The target is a DUF4252 domain-containing protein from the Chryseobacterium group, and the binder is a nanobody (VHH).

Target sequence: MKKLISTLFLMSCSFVFAQEIFPPIVPPKITYRNLNSKKEALVEKKIFPMGDFKDLNFQKIILKNLSDNSSVAVFAIMTQFETFDNISKRTITFEKDELAKLIQSLQTMEQNSSTNPEQSTKFKYTTKDGIEIGSVYNSSQKLWENYINMSSVISMSIITFNTKELKELVQLLKKAEKSL

Starting nanobody: QVQLVESGGGLVQAGGSLRLSCAASGRTDSLNIMGWFRQAPGKEREIVGAILTRVGFTYYADSVRGRVTISRDYAQNTVYLQMNSLKPEDTAVYYCAAAPSSSMARVPRPSEWDYWGQGTQVTVSS

Predicted structure:
């Protein structure tokens, strides 16, 4: 929703009024990225475990700028991947509204997992950070299988899971959402 | 128990194409990944590519990327390797492999695959 913001910056000349009303500047929403990258600020980061799902480590992260007491809480998925000589970590963050959209999409997939469509069927949801989560039904096998593709950079970083595990994932994510 | 039988190997001219087949039988319901490996004389067995059988995602080794395609016929429990633009260095014994693994964070090593076919010879002449 675009908000029209007005300002009391009146400009007039003897015969010209240059500016009547400007919309007020709405301050940007405090986000994890904005707070985490703030320079010349002491930032406190607290990490709370929120469970695990397969190779995925779920976390709540609270950032606080100790200079002005601004803070943000986000859900995070941390994963490890093996490079040639090292183990590297990747962390993907979700604002509360982003997590809610993910949960809603997974609930739709969960609801459909009890069906047997006549045609092969696929559901796909892509997060803001490019995480793809989906469900696949092959009509020849008559079975739903779910997946999480954590990165397009590593084509083999795909987690698969069944309908029971999808239900468990939804329960974990709902618990995490409630905590935000 | 799972059995894998490869077919479709043979002699082909450089620049040509071959389609390999791997028919799976037995208790195939537990298999989550199938793939193709090759072993040239004097070299270690290396992955060519793989498919996550139920969700359809594929992986290809860099040495063959763009020249091969893996597909599956679910009704016949068969996985195909279509190879195009073949080069003499593609000459090898090609093996089908399968595993019940449900996730992969990296390219699996040959020791991480439970079932193997007997292999089929592919020879690419200049």
């Amino acid at each position: 929703m675009k908000k029209l913001i007005s300002t009391l910056f009146l400009m007039s000349c003897s015969f010209v009024f240059a500016q009547e009303i400007f919309p007020p500047i709405v301050p940007p929403k405090i986000t994890y990225r904005n707070l985490n990258s703030k320079k010349e600020a002491l930032v406190e980061k607290k990490i709370f475990p929120m469970g695990d799902f397969k190779d995925l480590n779920f976390q709540k992260i609270i950032l606080k700028n100790l200079s002005d007491n601004s803070s943000v809480a986000v859900f995070a998925i941390m994963t490890q991947f093996e490079t040639f000589d090292n183990i590297s970590k990747r962390t993907i963050t979700f604002e509360k509204d982003e997590l809610a959209k993910l949960i809603q999409s997974l609930q739709t997939m969960e609801q459909n997992s009890s069906t047997n469509p006549e045609q092969s069927t696929k559901f796909k949801y892509t997060t803001k950070d490019g995480i793809e989560i989906g469900s696949v039904y092959n009509s020849s096998q008559k079975l739903w299988e779910n997946y999480i593709n954590m990165s397009s950079v590593i084509s083999m970083s795909i987690i698969t899971f069944n309908t029971k595990e999808l239900k468990e994932l939804v329960q974990l994510l709902k618990k995490a959402e409630k905590s935000l | 128990q799972v059995q894998l039988v490869e077919s479709g190997g043979g002699l082909v001219q450089a620049g040509g194409s071959l389609r390999l087949s791997c028919a799976a039988s037995g208790r195939t319901d537990s298999l989550n990944i199938m793939g193709w490996f090759r072993q040239a004389p004097g070299k270690e067995r290396e992955i060519v590519g793989a498919i996550l059988t139920r969700v359809g995602f594929t992986y290809y080794a860099d040495s063959v990327r763009g020249r091969v395609t893996i597909s599956r016929d679910y009704a016949q429990n068969t996985v195909y390797l279509q190879m195009n633009s073949l080069k003499p260095e593609d000459t090898a014994v090609y093996y089908c492999a399968a595993a019940p693994s449900s996730s992969m964070a990296r390219v699996p090593r040959p020791s991480e695959w439970d079932y193997w076919g007997q292999g089929t010879q592919v020879t690419v002449s200049s």

Numbering is sequential along each chain and follows no antibody scheme. The site consists mostly of target strands, which carry Glu82, Val136, Glu145, Tyr147, Ile158 and Thr160, along with loops bearing Lys54, Asp55, Phe84 and Met156. The starting nanobody meets it mainly through two binding loops, CDR2 and CDR3, and through framework residue Tyr74. All structures and effects on binding described here come from computation, not experiment.

## Positions 59 and 109

The first mutant changes binder tyrosine 59 to arginine and arginine 109 to aspartate, and predicted binding is reduced. In the starting design, Tyr59 of CDR2 rests against the target's Met156, while Arg109 of CDR3 has no stable partner. The mutant cannot be placed reliably on the target. Trading an aromatic ring for a charge beside methionine may be costly, but either substitution could be responsible.

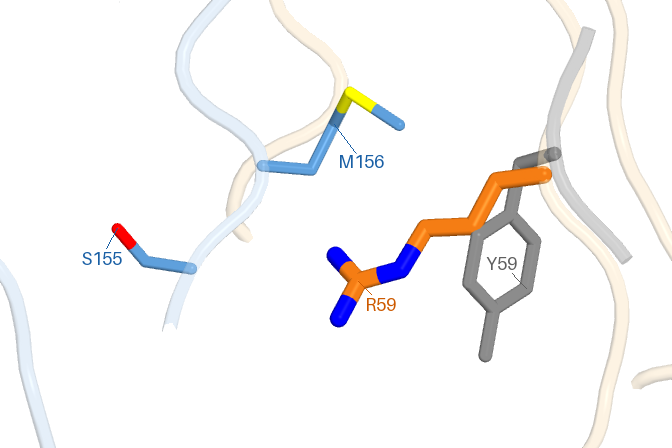
Tyrosine 59 to arginine near target Ser155 and Met156, with the old side chain in gray, the new one in orange and target residues in blue. In every panel, a dashed line is a polar contact in that particular model; only those that persist from model to model count as bonds in the text.

## Positions 54 and 102

Changing arginine 54 to glycine and serine 102 to tyrosine makes the modelled interface deteriorate. In CDR2, the packing of Arg54 against target Glu145 gives way to a hydrogen bond from the glycine backbone. In CDR3, Ser102 pairs backbone to backbone with target Thr160, whereas Tyr102 lies against target Met156 and Ile158 and bonds to the latter's backbone. Binder Met104 loses its own backbone bond to Ile158 and picks up target Asp55 and Leu56. This rearrangement may explain the loss, though the substitutions are not tested apart.

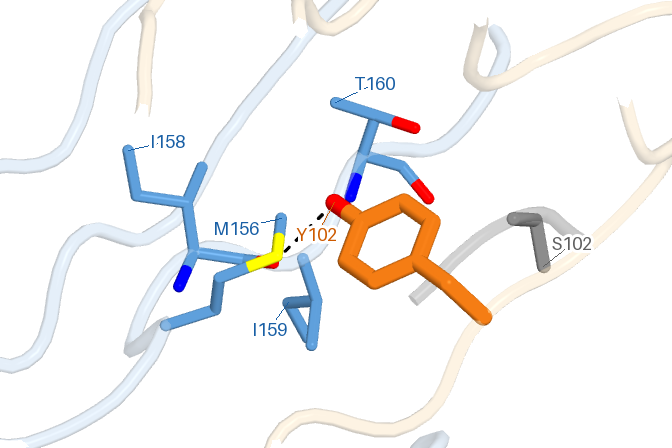
Serine 102 to tyrosine near target Met156, Ile158 and Thr160, with the old binder laid onto the new pose.

## Position 57

With phenylalanine 57 changed to glycine, predicted binding is sharply reduced. The CDR2 ring sits against target Tyr147 and Ile158, and without it no dependable binding arrangement emerges. Glycine probably leaves this hydrophobic patch uncovered and may also loosen the loop.

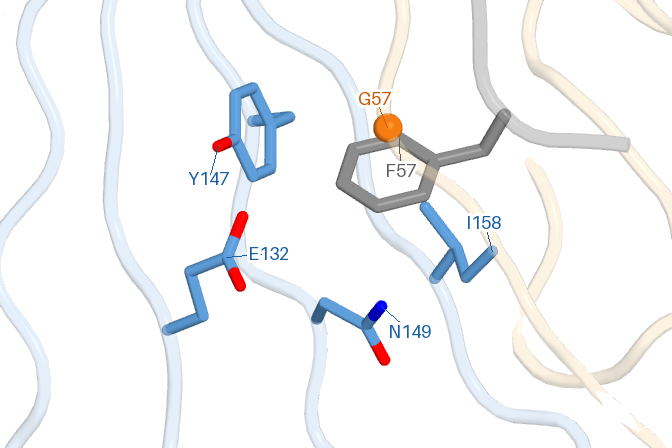
Phenylalanine 57 to glycine, with target Glu132, Tyr147, Asn149 and Ile158.

## Positions 33 and 102

Isoleucine 33 to leucine, paired with serine 102 to methionine, leaves predicted binding essentially unchanged. Position 33 in CDR1 makes no lasting contact in either form. Met102 keeps the backbone hydrogen bonds to target Thr160, and binder Arg106 gains one to target Met156. A contact made through the backbone can apparently survive a longer, flexible side chain. Neither substitution is kept.

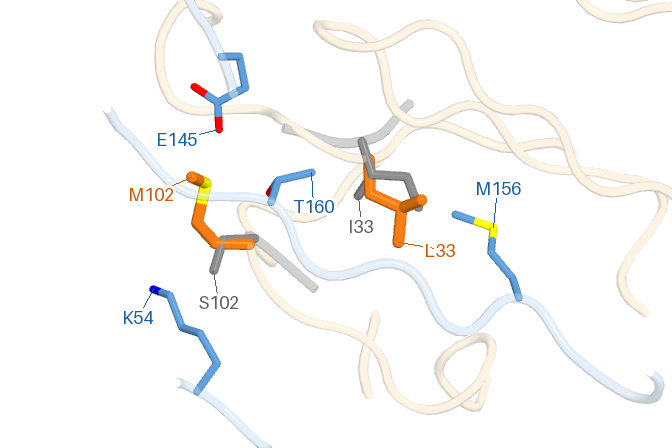
Serine 102 to methionine and isoleucine 33 to leucine, with target Lys54, Glu145, Met156 and Thr160.

## Positions 52 and 59

This mutant combines leucine 52 to isoleucine with tyrosine 59 to aspartate, and the modelled interface deteriorates. The original CDR2 residues cover target Ile158 and Met156, respectively, but the mutant's placement is too uncertain to assign contacts. Aspartate seems a poor partner for a nonpolar methionine, although the different branching of isoleucine could also disturb the fit.

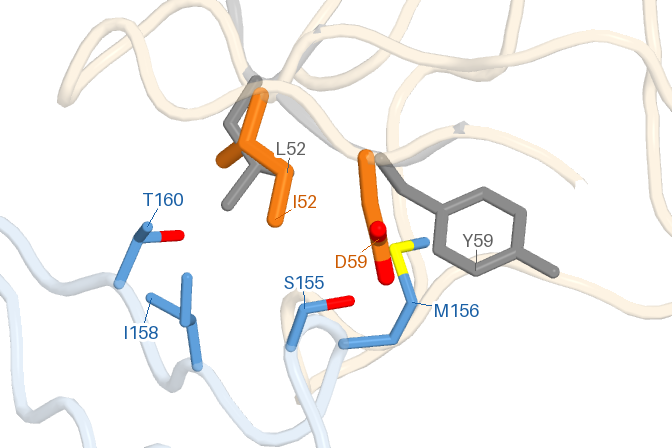
Tyrosine 59 to aspartate and leucine 52 to isoleucine, laid onto the earlier pose beside target Met156, Ile158 and Thr160.

## Positions 33 and 55

After isoleucine 33 to glutamate and valine 55 to methionine, predicted binding is greatly reduced. Ile33 has no steady hold on the target, but Val55 of CDR2 nestles among target Val136, Glu145, Tyr147 and Thr160. The mutant yields no trustworthy model of the complex. Methionine may be too long for that space, or the new charge may unsettle the nanobody's own loops.

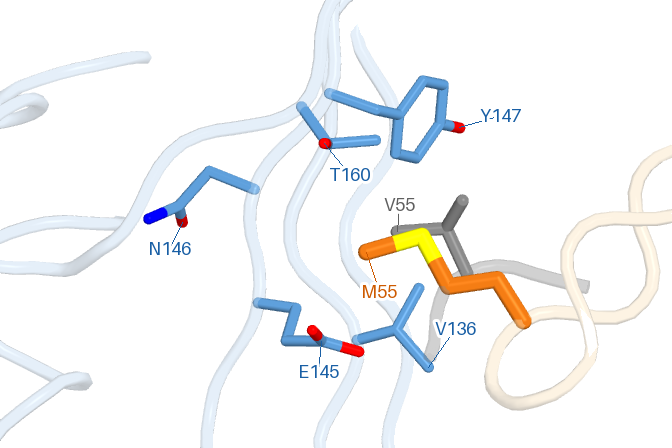
Valine 55 to methionine, with target Val136, Glu145, Tyr147 and Thr160.

## Position 55

Valine 55 to lysine, made alone, causes the modelled interface to deteriorate severely. The valine's close packing against the target strands is replaced by no well-defined arrangement. Nearby target Glu145 might look like a salt-bridge partner, but the result suggests that this spot suits a compact, nonpolar side chain better than a long, charged one.

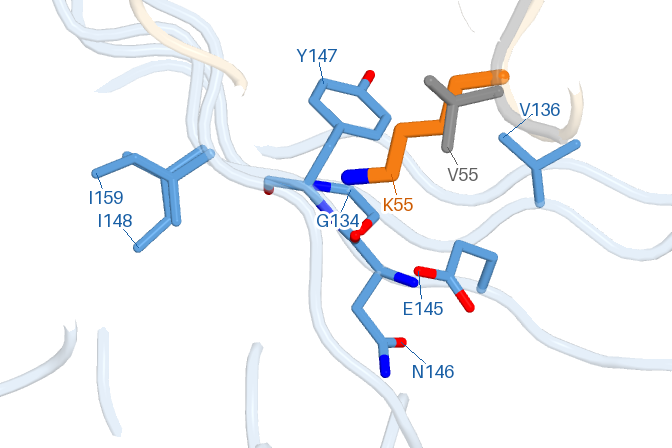
Valine 55 to lysine, laid onto the earlier pose among target residues including Val136, Glu145 and Tyr147.

## Positions 52 and 107

When leucine 52 goes to asparagine and valine 107 to proline, predicted binding is reduced. Leu52 leans on target Ile158, while Val107 in CDR3 has no regular contact, and it is unclear how the mutant would dock. A polar amide may cover Ile158 poorly, and proline may distort CDR3. The starting nanobody remains the best design so far.

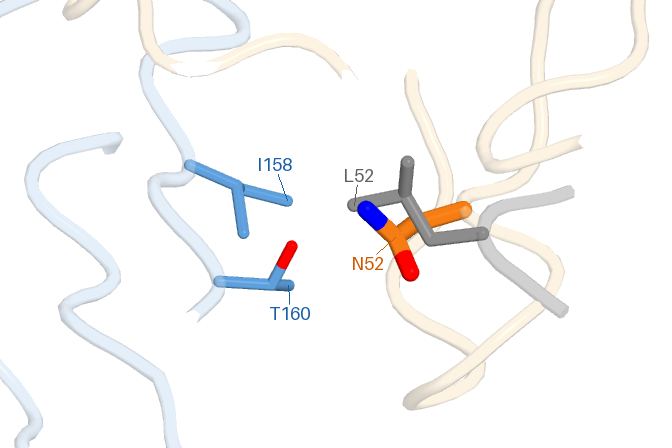
Leucine 52 to asparagine, with target Ile158 and Thr160.

## Positions 59 and 104

Tyrosine 59 to tryptophan and methionine 104 to tryptophan together leave predicted binding about the same. Trp59 preserves the contact with target Met156, consistent with an aromatic ring suiting this position. Met104 lies against Met156 and pairs with the backbone of target Ser157 and Ile158, whereas Trp104 only grazes Ile158. Binder Tyr74 also loses target Gln141. The contacts do not explain why these losses cost so little, and the mutant is set aside.

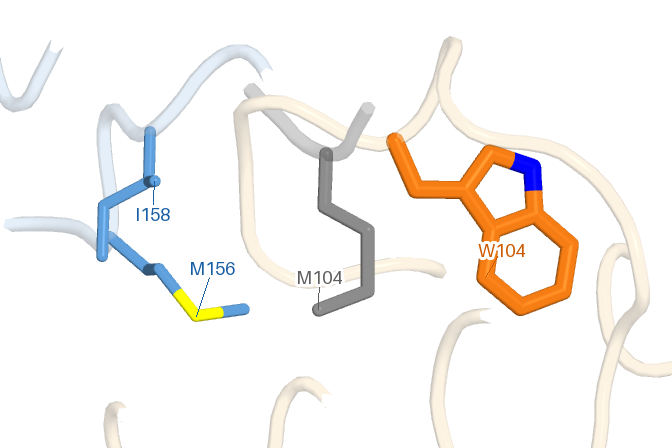
Methionine 104 to tryptophan, with target Met156 and Ile158.

## Position 105

With alanine 105 changed to serine, predicted binding is improved. This CDR3 residue brushes target Asp55, Met156 and Ser157 as alanine, and Met156, Ser157 and Ile158 as serine. The hydroxyl adds hydrogen-bonding capacity with little bulk, but such light contacts do not establish a cause. Ser105 becomes part of the best design so far.

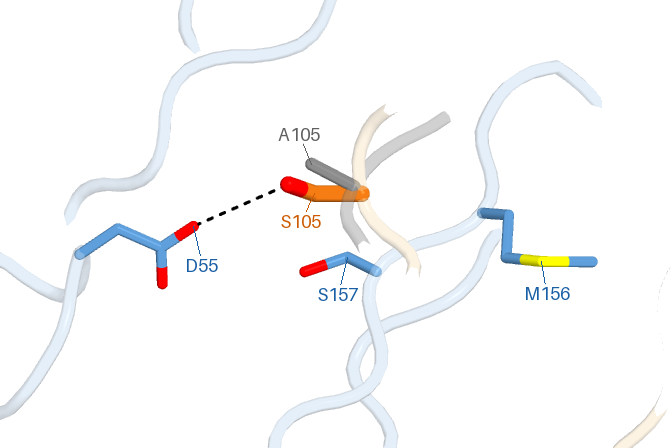
Alanine 105 to serine, with target Asp55, Met156 and Ser157.

## Positions 99 and 108

Alanine 99 to serine and proline 108 to isoleucine are added in CDR3, and the modelled interface improves. Position 99 has no consistent contact before or after. Pro108 has none either, but Ile108 reaches target Glu82, Thr83, Phe84 and Met156. Elsewhere, binder Asn32 and Leu52 gain contacts with target Thr160, and binder Ser103 bonds to target Asp55, while some other packing is lost. The new hydrophobic contact is a plausible contributor, though its effect is not isolated. Both substitutions are carried forward.

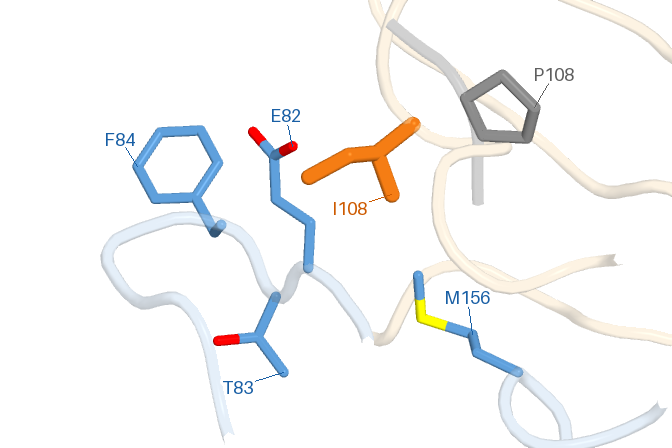
Proline 108 to isoleucine near target Glu82, Thr83, Phe84 and Met156, with the old binder laid onto the new pose.

## Position 102

Serine 102 is next changed to isoleucine, and predicted binding is strongly reduced. Ser102 now hydrogen-bonds to target Lys54 as well as to the backbone of Thr160, and Ile102 does neither. Binder Ser105 loses the bonds it has by now formed with target Asp55 and Glu82, and binder Ile108 also leaves Glu82. Since methionine is tolerated in an earlier double mutant, branching close to the backbone may matter more here than size.

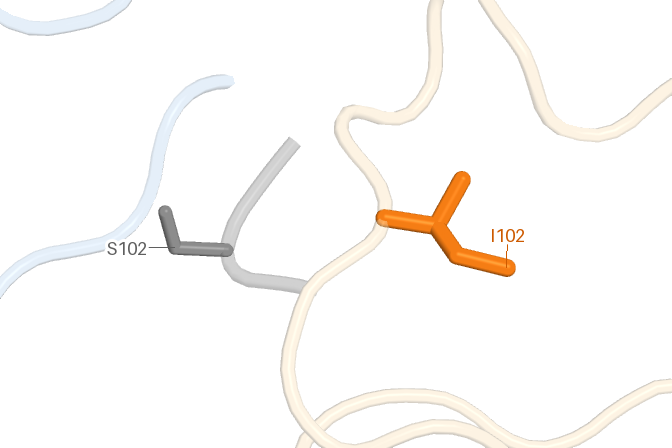
Serine 102 to isoleucine, with the old binder laid onto the new pose and no target residue near enough to draw.

## Positions 54 and 57

With arginine 54 to histidine and phenylalanine 57 to threonine, the modelled interface deteriorates markedly. His54 still touches target Glu145, but Thr57 retains only target Ile158 and gives up Tyr147. The nanobody shifts, and its Val55 parts from target Val136 and Thr160. Taken with the glycine mutant at 57, this suggests that the ring helps seat CDR2, although the histidine may contribute to the loss.

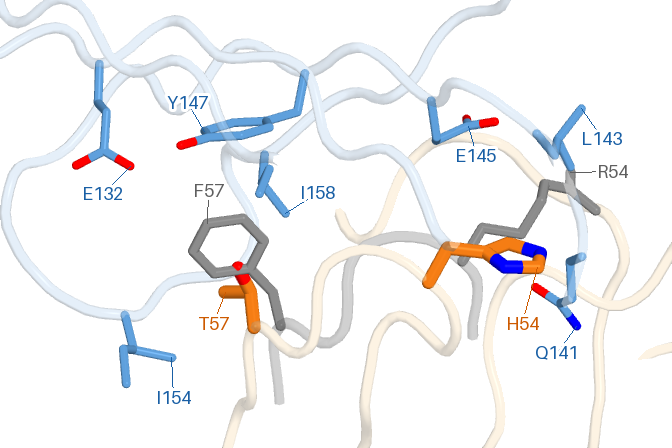
Arginine 54 to histidine and phenylalanine 57 to threonine, with target residues including Glu145, Tyr147 and Ile158.

## Positions 53 and 110

This mutant carries threonine 53 to isoleucine in CDR2 and proline 110 to leucine in CDR3, and predicted binding is improved. Neither position steadily engages the target before or after, so the contacts offer no explanation. An indirect effect on loop shape is possible. Both substitutions join the best design so far.

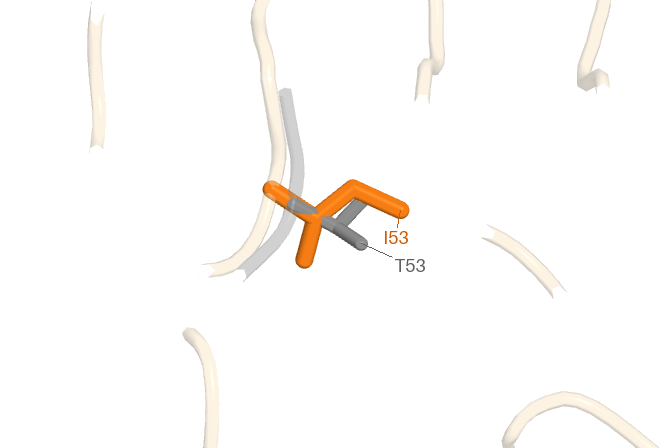
Threonine 53 to isoleucine, with no target residue close enough to show.

## Positions 100 and 112

Proline 100 to leucine and glutamate 112 to alanine leave predicted binding effectively unchanged. Both CDR3 positions lack stable target contacts in either form. Small changes elsewhere may offset each other: binder Ser102 gains a bond to target Thr160 and binder Ile108 gains packing with target Met156, while binder Asn32 loses its bond to Thr160 and Ser102 its packing with target Lys54. The pair is not retained.

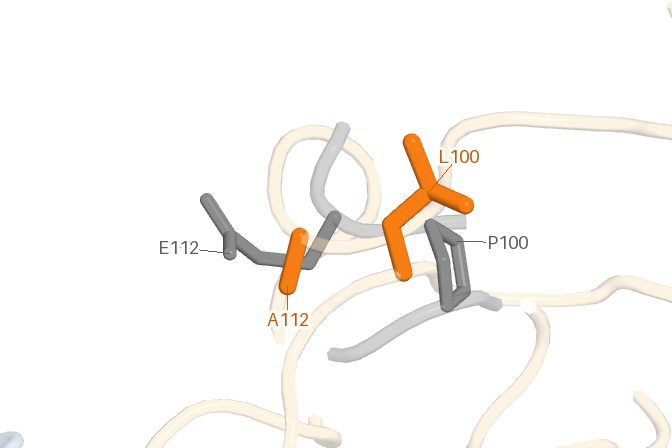
Proline 100 to leucine and glutamate 112 to alanine, with no target residue in drawing range.

## Positions 108 and 110

Changing isoleucine 108 to aspartate and leucine 110 back to proline makes the modelled interface deteriorate. Ile108 sits against target Glu82, Thr83 and Phe84, whereas Asp108 merely skims target Met156. Binder Ser103 and Met104 lose contacts with target Asp55 and Met156, respectively, though some new packing appears elsewhere. A carboxylate probably fits poorly beside a glutamate and a phenyl ring, but the restored proline may share the responsibility. Neither change is kept.

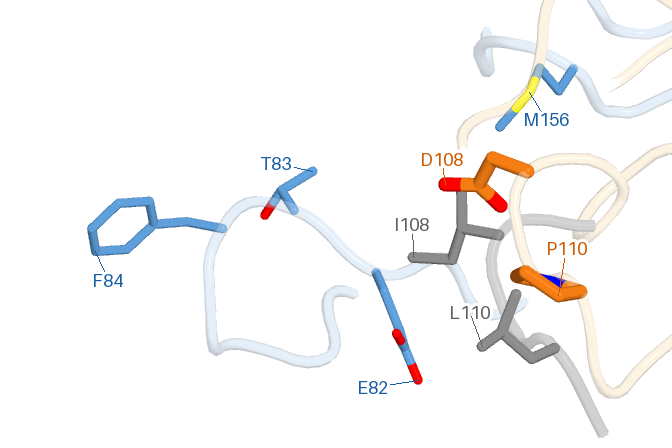
Isoleucine 108 to aspartate and leucine 110 to proline, with target Glu82, Thr83, Phe84 and Met156.

## The final design and what the target wants

The best design overall carries threonine 53 to isoleucine, alanine 99 to serine, alanine 105 to serine, proline 108 to isoleucine and proline 110 to leucine. Its predicted binding is greatly improved over the start, and its interface is modelled with confidence.

Final nanobody: QVQLVESGGGLVQAGGSLRLSCAASGRTDSLNIMGWFRQAPGKEREIVGAILIRVGFTYYADSVRGRVTISRDYAQNTVYLQMNSLKPEDTAVYYCAASPSSSMSRVIRLSEWDYWGQGTQVTVSS

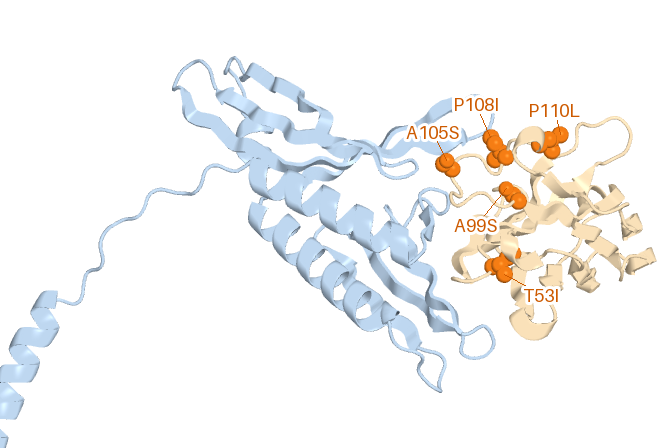
The final complex, with the target in pale blue, the binder in pale orange and side chains that differ from the start as orange spheres.

The predictions favor a hydrophobic CDR2 face against the target strands: compact Val55 beside target Val136 and Tyr147, aromatic Phe57 on Tyr147 and Ile158, Leu52 on Ile158 and Thr160, and an aromatic residue at 59 on Met156. The evidence is firmest at 55 and 57, where single substitutions are very costly.

In CDR3, they favor small polar residues that allow backbone pairing, with Ser102 along target Thr160 and Ser105 bonded to target Asp55, Glu82 and Met156, followed by nonpolar Ile108 against target Phe84. In the final model, binder Arg54, Arg106 and Arg109 form salt bridges with target Glu145, Asp55 and Glu82, respectively, though their individual worth is untested. Binder Ile53, Ser99 and Leu110 arrive in favorable pairs without a clear contact role.

The predictions argue against lysine at binder position 55, loss of the ring at 57 and isoleucine at 102. Less certainly, because the evidence comes from double mutants, they also disfavor methionine at 55, a polar residue at 52, a charge at 59 and an acidic residue at 108.